Engineer: The target is a transglycosylase SLT domain-containing protein from Pseudomonadaceae: MVKSRAVIITAISVSIWAQSAQAAVPSAYQLIAQTTGVPPVVLYAVALQESGKTIHPKLHRPWPWTLNVAGKSYYYANQHKACTALHIALKAHNPKNIDVGIAQINWGWNPGIFASPCEALNPYKNLTAAGHLLRKHYRASGDWNVATGLYHHPAGGHIAARYQKSVAQRLNTLRYITTTQK

The starting minibinder is: MKKKTKKEYEELAEKLWKLQEKVVNSLVEFYKKLDNFKSEEEKEKAKKEVEELMKEYEKLLKEVEE

Here is the predicted structure of the unmutated complex.
């Protein structure tokens, strides 16, 4: 057994042990992953990366009422407030600079996915779109880790690789917690 | 009217973030099931449960923000 793996286990146990292995991936992501053909841990790791707000170093949760407008993140208490802000942002900014919802779907690069801007904030529809996009990149690359990088930055390169590495670290943590030995 | 200690603020913030997870789970489950509820009574009950969680979230958020 590799010593580095034991060190990772210890760190994970200290930080997030209370979540238990069975509850490592919340049911929302398991439901969407089932219908989109994406591994649940991949979908959840992307959502954590995209809209997770850290109030405390050990606590990190994705949130549906989330916008990124020209590089700045905004968090809203409810859909109505987020939807109002989104309409204002779409009038004031290039739609390609606006990411929407729990999985931060870029509005300008993904025309036609949602019936309206406010629908993109719906976590069921947003995560479903994310799952379809991730599966598309998986079909192109054959690799779920690569797919996460391309999800974030379809042009690839350094930006996609950095995102992919960050998600891979989350995936290793999540998969270890939910590991079933054969 | 007392100012919260750092510890009290962190405990409220952790409670808020746990509630956020429940809200997301409830919203996804509700919308996934929207056209497949067994009855209008079951649908309305599920809708009210999500609304109650949202009210709890907004109340706790106000408490954190003062």
């Amino acid at each position: 057994m590799v010593k580095s793996r034991a060190v990772i286990i210890t760190a994970i146990s200290v930080s997030i042990w209370a979540q238990s292995a069975q509850a490592a991936v919340p049911s929302a992501y398991q439901l969407i992953a089932q219908t989109t053909g994406v591994p649940p841990v991949v979908l959840y790791a992307v959502a954590l990366q995209e809209s997770g707000k850290t109030i405390h170093p050990k606590l990190h949760r994705p949130w549906p009422w989330t916008l990124n407008v020209a590089g700045k993140s905004y968090y809203y208490a409810n859909q109505h407030k987020a939807c109002t802000a989104l309409h204002i942002a779409l009038k004031a900014h290039n739609p390609k600079n606006i990411d929407v919802g729990i999985a931060q779907i870029n509005w300008g690069w993904n025309p036609g996915i949602f019936a309206s801007p406010c629908e993109a904030l719906n976590p069921y529809k947003n995560l479903t779109a994310a799952g379809h996009l991730l599966r598309k990149h998986y079909r192109a690359s054959g690799d779920w880790n690569v797919a996460t990088g391309l999800y974030h930055h379809p042009a690839g390169g350094h930006i996609a690789a950095r995102y992919q590495k960050s998600v891979a670290q989350r995936l290793n943590t999540l998969r270890y917690i939910t590991t079933t030995q054969k | 009217m007392k100012k919260k200690t750092k510890k009290e603020y962190e405990e409220l913030a952790e409670k808020l973030w746990k509630l956020q997870e429940k809200v997301v789970n409830s919203l996804v489950e509700f919308y996934k099931k929207l056209d497949n509820f067994k009855s209008e009574e079951e649908k309305e009950k599920a809708k009210k449960e999500v609304e109650e969680l949202m009210k709890e979230y907004e109340k706790l958020l106000k408490e954190v923000e003062e």

Where do they meet?

Analyst: The binder's first helix runs from the target's Ile55, Leu59 and Arg61, past Trp63, Pro64 and Trp65, to Asn122, Pro123 and Tyr124. Its second helix touches the target's Trp63, Ala77 and Asn78. All structures and outcomes here are computed, not measured.

Engineer: The binder's Tyr31, in the first helix, rests against the target's Asn122 and Tyr124. If I introduce Y31G, does predicted binding go down?

Analyst: Yes, it drops sharply, and no reliable binding arrangement emerges. Glycine removes the ring's contact surface and may also loosen the helix.

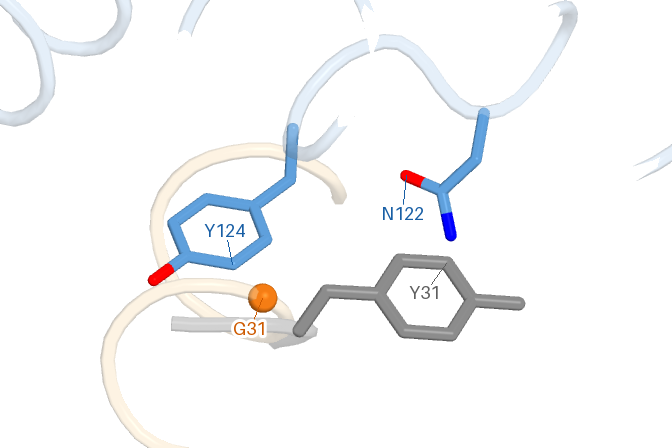
Y31G overlaid on the earlier pose near Asn122 and Tyr124, with the old side chain gray, the new residue orange and target residues blue. These views use one predicted model apiece and draw its polar contacts as dashes; some don't hold up in repeat predictions, and the text doesn't count them.

Engineer: One turn back, the binder's Leu27 touches the target's Trp65 and Pro123. What would you expect from L27V?

Analyst: Expect weaker binding. Valine keeps Pro123 but loses Trp65, probably because it is shorter, and in this design that appears costly.

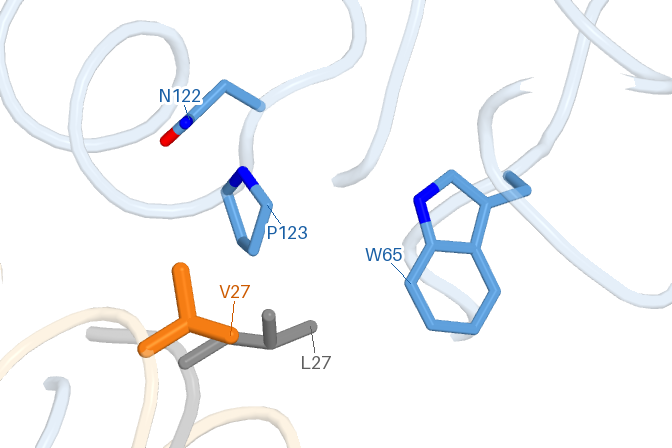
L27V beside the target's Trp65, Asn122 and Pro123.

Engineer: Classify Y31L, which replaces the binder's ring against the target's Asn122 and Tyr124.

Analyst: Strongly affinity-reducing in the prediction, with no dependable placement. Hydrophobicity alone seems insufficient; leucine lacks tyrosine's flat face and hydroxyl.

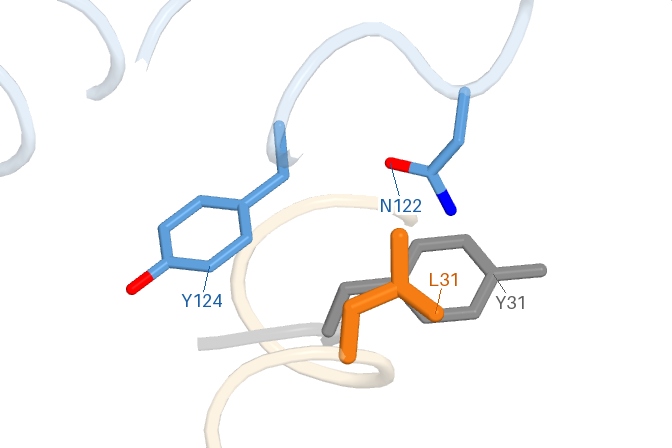
Y31L near the target's Asn122 and Tyr124.

Engineer: The binder's Val24, midway along the contact face, meets the target's Pro64 and Ile102. Does V24N reduce the hold?

Analyst: Yes, the predicted hold is greatly reduced, and the docking becomes uncertain. Asparagine is similar in size, but its amide likely sheds water without finding partners among these nonpolar side chains.

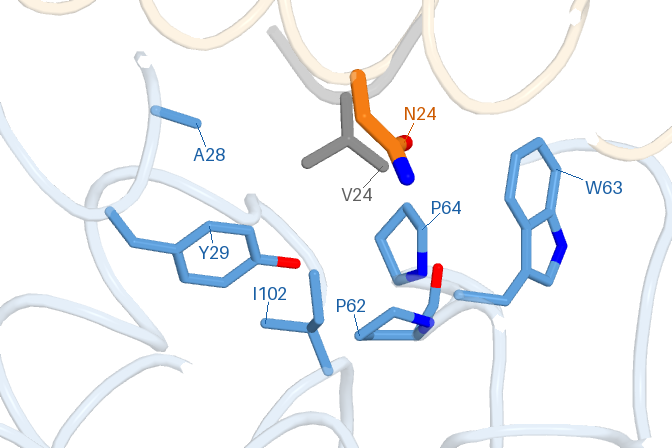
V24N overlaid on the earlier pose among the target's Ala28, Tyr29, Pro62, Trp63, Pro64 and Ile102.

Engineer: Does L27R, at the binder leucine touching the target's Trp65 and Pro123, make a better binder?

Analyst: No, a far worse one is predicted, without a trustworthy pose. A long, charged side chain is probably hard to accommodate against those rings.

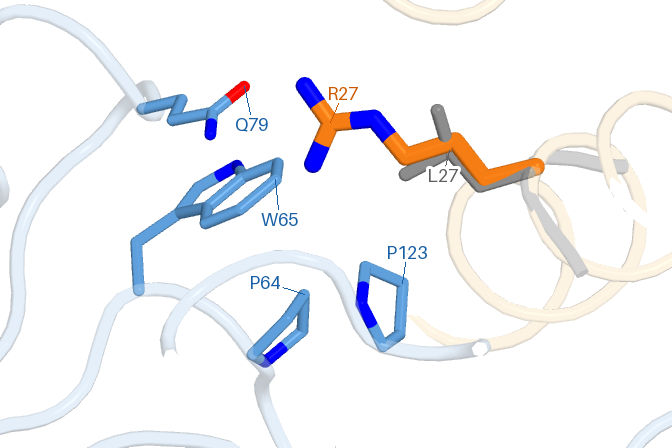
L27R overlaid on the earlier pose near the target's Pro64, Trp65, Gln79 and Pro123.

Engineer: The binder's Gln20, also in the first helix, leans on the target's Trp63. With Q20N, does binding go down?

Analyst: No, predicted binding goes up. Asn20 touches the target's Arg61 and hydrogen-bonds to the backbone of Pro62. Being one carbon shorter seems to position the amide for that bond. This mutant becomes the running best.

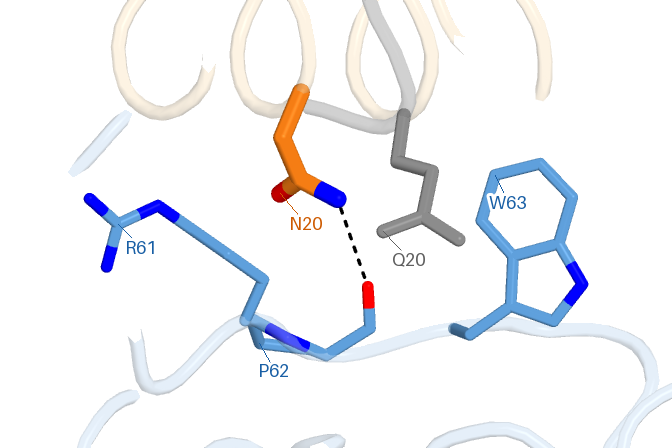
Q20N beside the target's Arg61, Pro62 and Trp63.

Engineer: The binder's Lys32, late in that helix, lies against the target's Leu31 and Tyr124. What should I expect from K32Y?

Analyst: Weaker binding, likely. Tyrosine keeps both partners. Elsewhere, the binder's Tyr31 gains the target's Tyr124, while its Val24 loses Ile102. That loss may matter, but the contacts give no clear explanation.

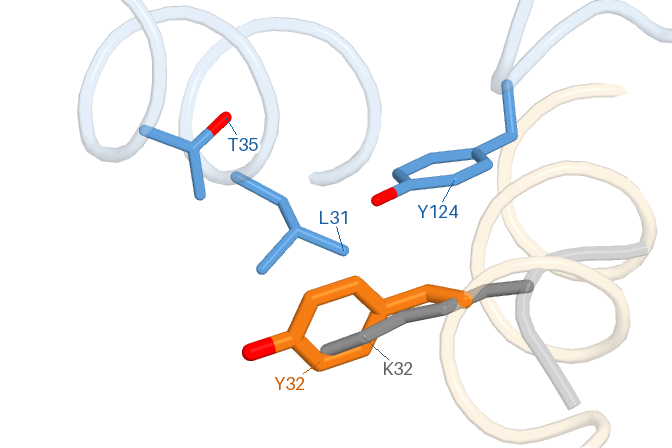
K32Y near the target's Leu31, Thr35 and Tyr124.

Engineer: In the running best, the binder's Tyr31 touches the target's Trp65, Asn122 and Pro123. How would you classify Y31N?

Analyst: Predicted to be strongly affinity-reducing. Asparagine retains only Asn122, the binder shifts, and its Leu61 loses the target's Ile55. With glycine, leucine and asparagine all faring badly, the large aromatic ring looks important.

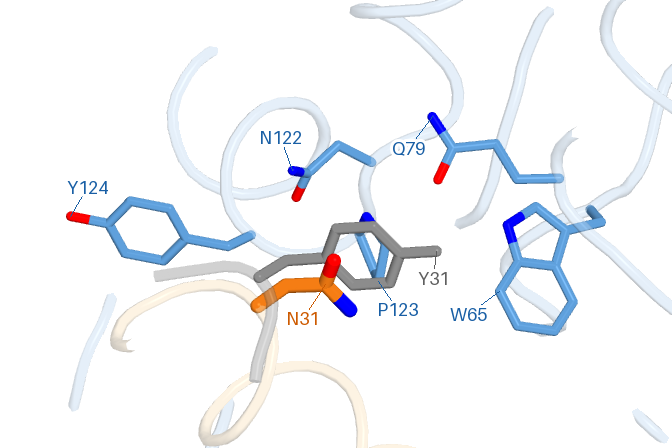
Y31N among the target's Trp65, Gln79, Asn122, Pro123 and Tyr124.

Engineer: The binder's Trp17, earlier in the first helix, contacts the target's Arg61. Does W17A weaken the hold?

Analyst: No, the modelled hold becomes firmer, although alanine only grazes the target's Ile55, Leu59 and Arg61. Perhaps tryptophan crowds this strand surface, while alanine fits easily and favors a helix. W17A joins Q20N in the running best.

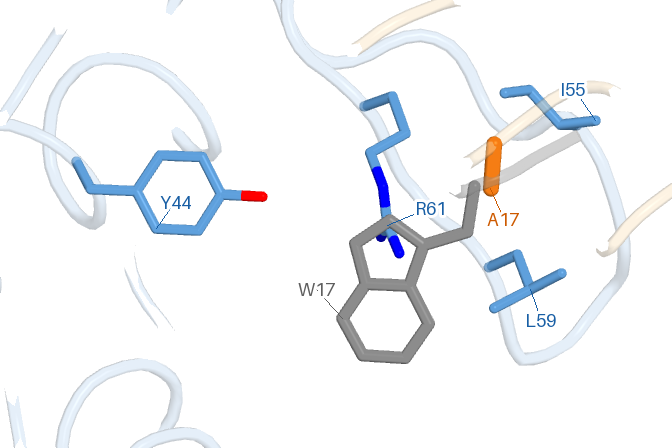
W17A near the target's Tyr44, Ile55, Leu59 and Arg61.

Engineer: The binder's Glu52, in the second helix, has no lasting target contact. Does E52R make a better binder?

Analyst: No, the prediction is essentially no different. Arginine finds no steady partner either, so the charge reversal probably lies too far away to matter.

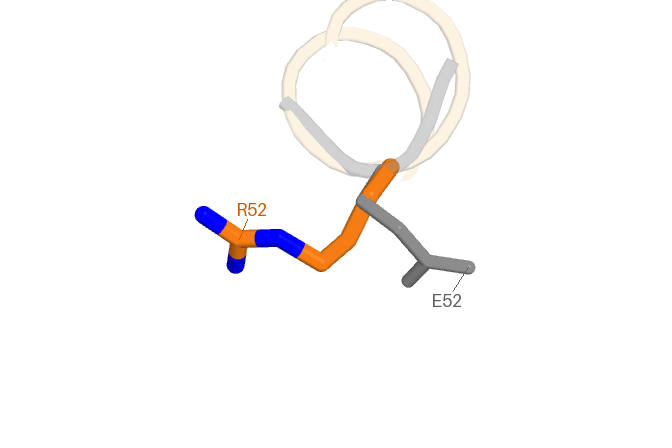
E52R, with no target residue close enough to draw.

Engineer: The binder's Lys32 touches the target's Leu31 and Tyr124; in the second helix, its Met54 touches Trp65 and its Tyr57 touches Trp63. If I introduce K32Y/M54G/Y57F, does binding drop?

Analyst: No, it is predicted to rise, and all three enter the running best. Tyr32 adds the target's Thr35, Gly54 makes no steady contact, and Phe57 spans both tryptophans. The binder's Val23 moves from Trp63 to Trp65, its Tyr31 trades Pro123 for Tyr124, its Glu58 gains Ala77, and its Tyr9 loses His56.

Removing methionine may make room around Trp65, but no single substitution can take the credit. K32Y alone fares worse in the earlier design, so context seems to matter.

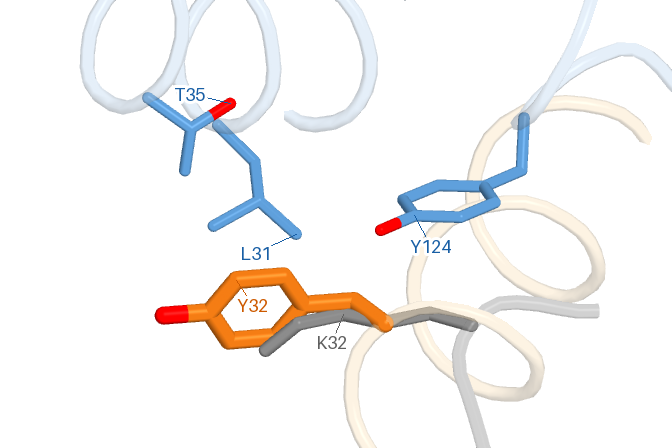
K32Y, one of three substitutions in this mutant, beside the target's Leu31, Thr35 and Tyr124.

Engineer: The binder's Leu27 still meets the target's Trp65 and Pro123. What would you expect from L27Q?

Analyst: Expect roughly unchanged binding, so leucine stays. Glutamine keeps only Pro123, as valine does, so losing Trp65 is not always costly. The binder's Val23 and Phe57 now touch that tryptophan and may compensate, or uncharged glutamine may simply fit better than valine or arginine.

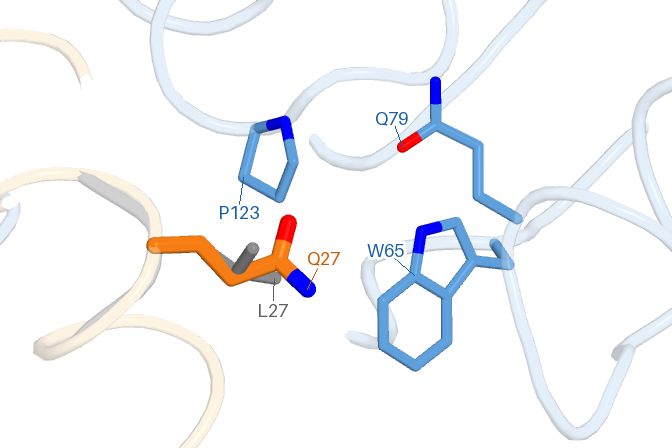
L27Q near the target's Trp65, Gln79 and Pro123.

Engineer: The binder's Glu58, in the second helix, touches the target's Ala77 and Asn78, hydrogen-bonding to the latter. Classify E58S.

Analyst: Neutral, by prediction. Serine only brushes those residues, the hydrogen bond disappears, and the binder's Asn20 loses the target's Arg61. Water may compete for that bond, leaving it little net value.

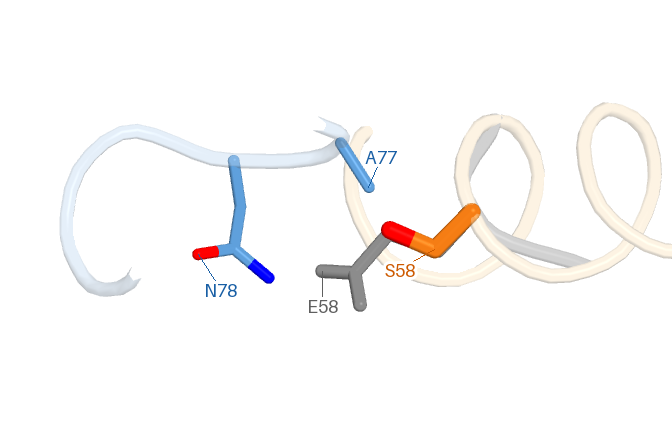
E58S beside the target's Ala77 and Asn78.

Engineer: Next door, the binder's Phe57 lies against the target's Trp63 and Trp65. Does F57M loosen the hold?

Analyst: No, the computed hold is about the same. Methionine keeps Trp63, but both it and the binder's Val23 lack Trp65 contact. The binder's Ala17 gains Leu59, its Asn20 swaps Arg61 for Trp63, and its Glu65 forms a salt bridge with the target's Lys53. These changes may balance out.

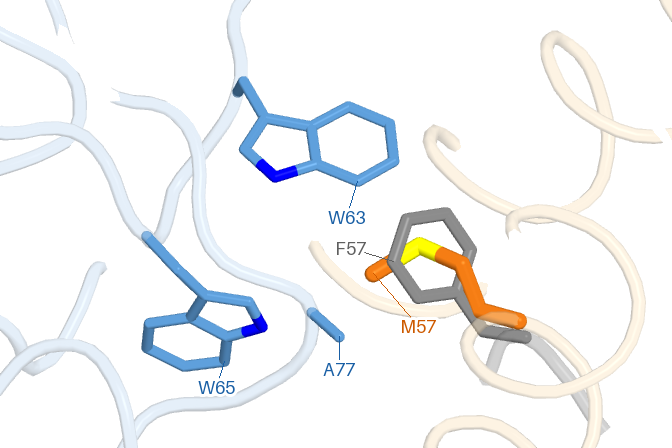
F57M near the target's Trp63, Trp65 and Ala77.

Engineer: The binder's Glu10, early in the first helix, touches the target's His56. Does E10N improve the binder?

Analyst: No, it is predicted to be about equal. Asparagine keeps that contact and adds a hydrogen bond, while the binder's Tyr9 gains His56 and its Ala17 gains Leu59. Such peripheral contacts probably contribute little.

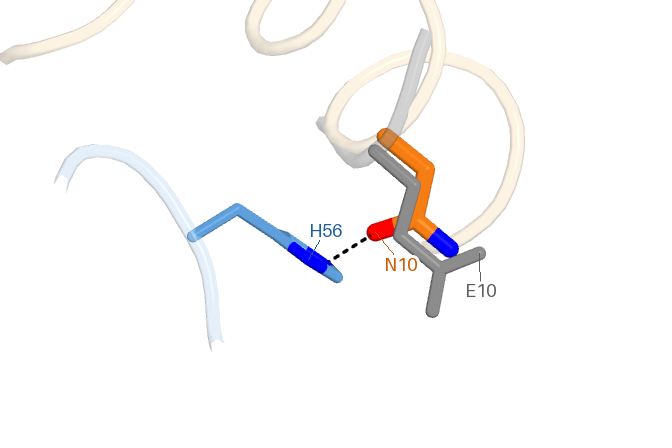
E10N beside the target's His56.

Engineer: The binder's Glu21, in the same helix, touches the target's Pro26 and forms a salt bridge with its Arg61. With E21Q, does binding go down?

Analyst: No, predicted binding holds steady. Glutamine touches both residues without the salt bridge, and the binder's Ala17 gains the target's Leu59. Shape may count for more than charge here.

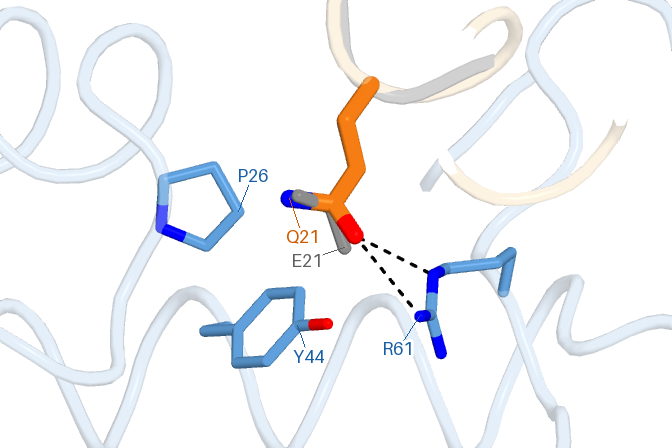
E21Q near the target's Pro26, Tyr44 and Arg61.

Engineer: Which design is best overall?

Analyst: The one carrying W17A/Q20N/K32Y/M54G/Y57F. It is predicted to bind far better than the start, with a confidently modelled interface. Its sequence is: MKKKTKKEYEELAEKLAKLNEKVVNSLVEFYYKLDNFKSEEEKEKAKKEVEELGKEFEKLLKEVEE

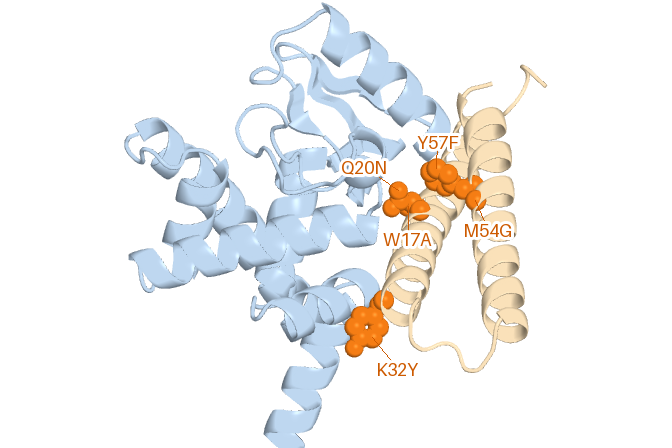
The final complex, with the target pale blue, the binder pale orange and side chains that differ from the start as orange spheres.

Engineer: What does this target want from a binder?

Analyst: The predictions favor a largely nonpolar first-helix face: Val24 against the target's Pro64 and Ile102, Leu27 against Trp65 and Pro123, and Tyr31 against Asn122 and Tyr124. They also favor a small residue at binder position 17, and asparagine at 20 to reach the target's Pro62 backbone.

The binder's Tyr32, Gly54 and Phe57 are supported only as a set, and methionine serves about as well at 57. Its positions 10, 21, 52 and 58 tolerate the polar swaps tried, without predicted gain.

The predictions argue against asparagine at binder position 24, valine or arginine at 27 (though glutamine is tolerated in the final design), tryptophan at 17, and giving up the aromatic ring at 31.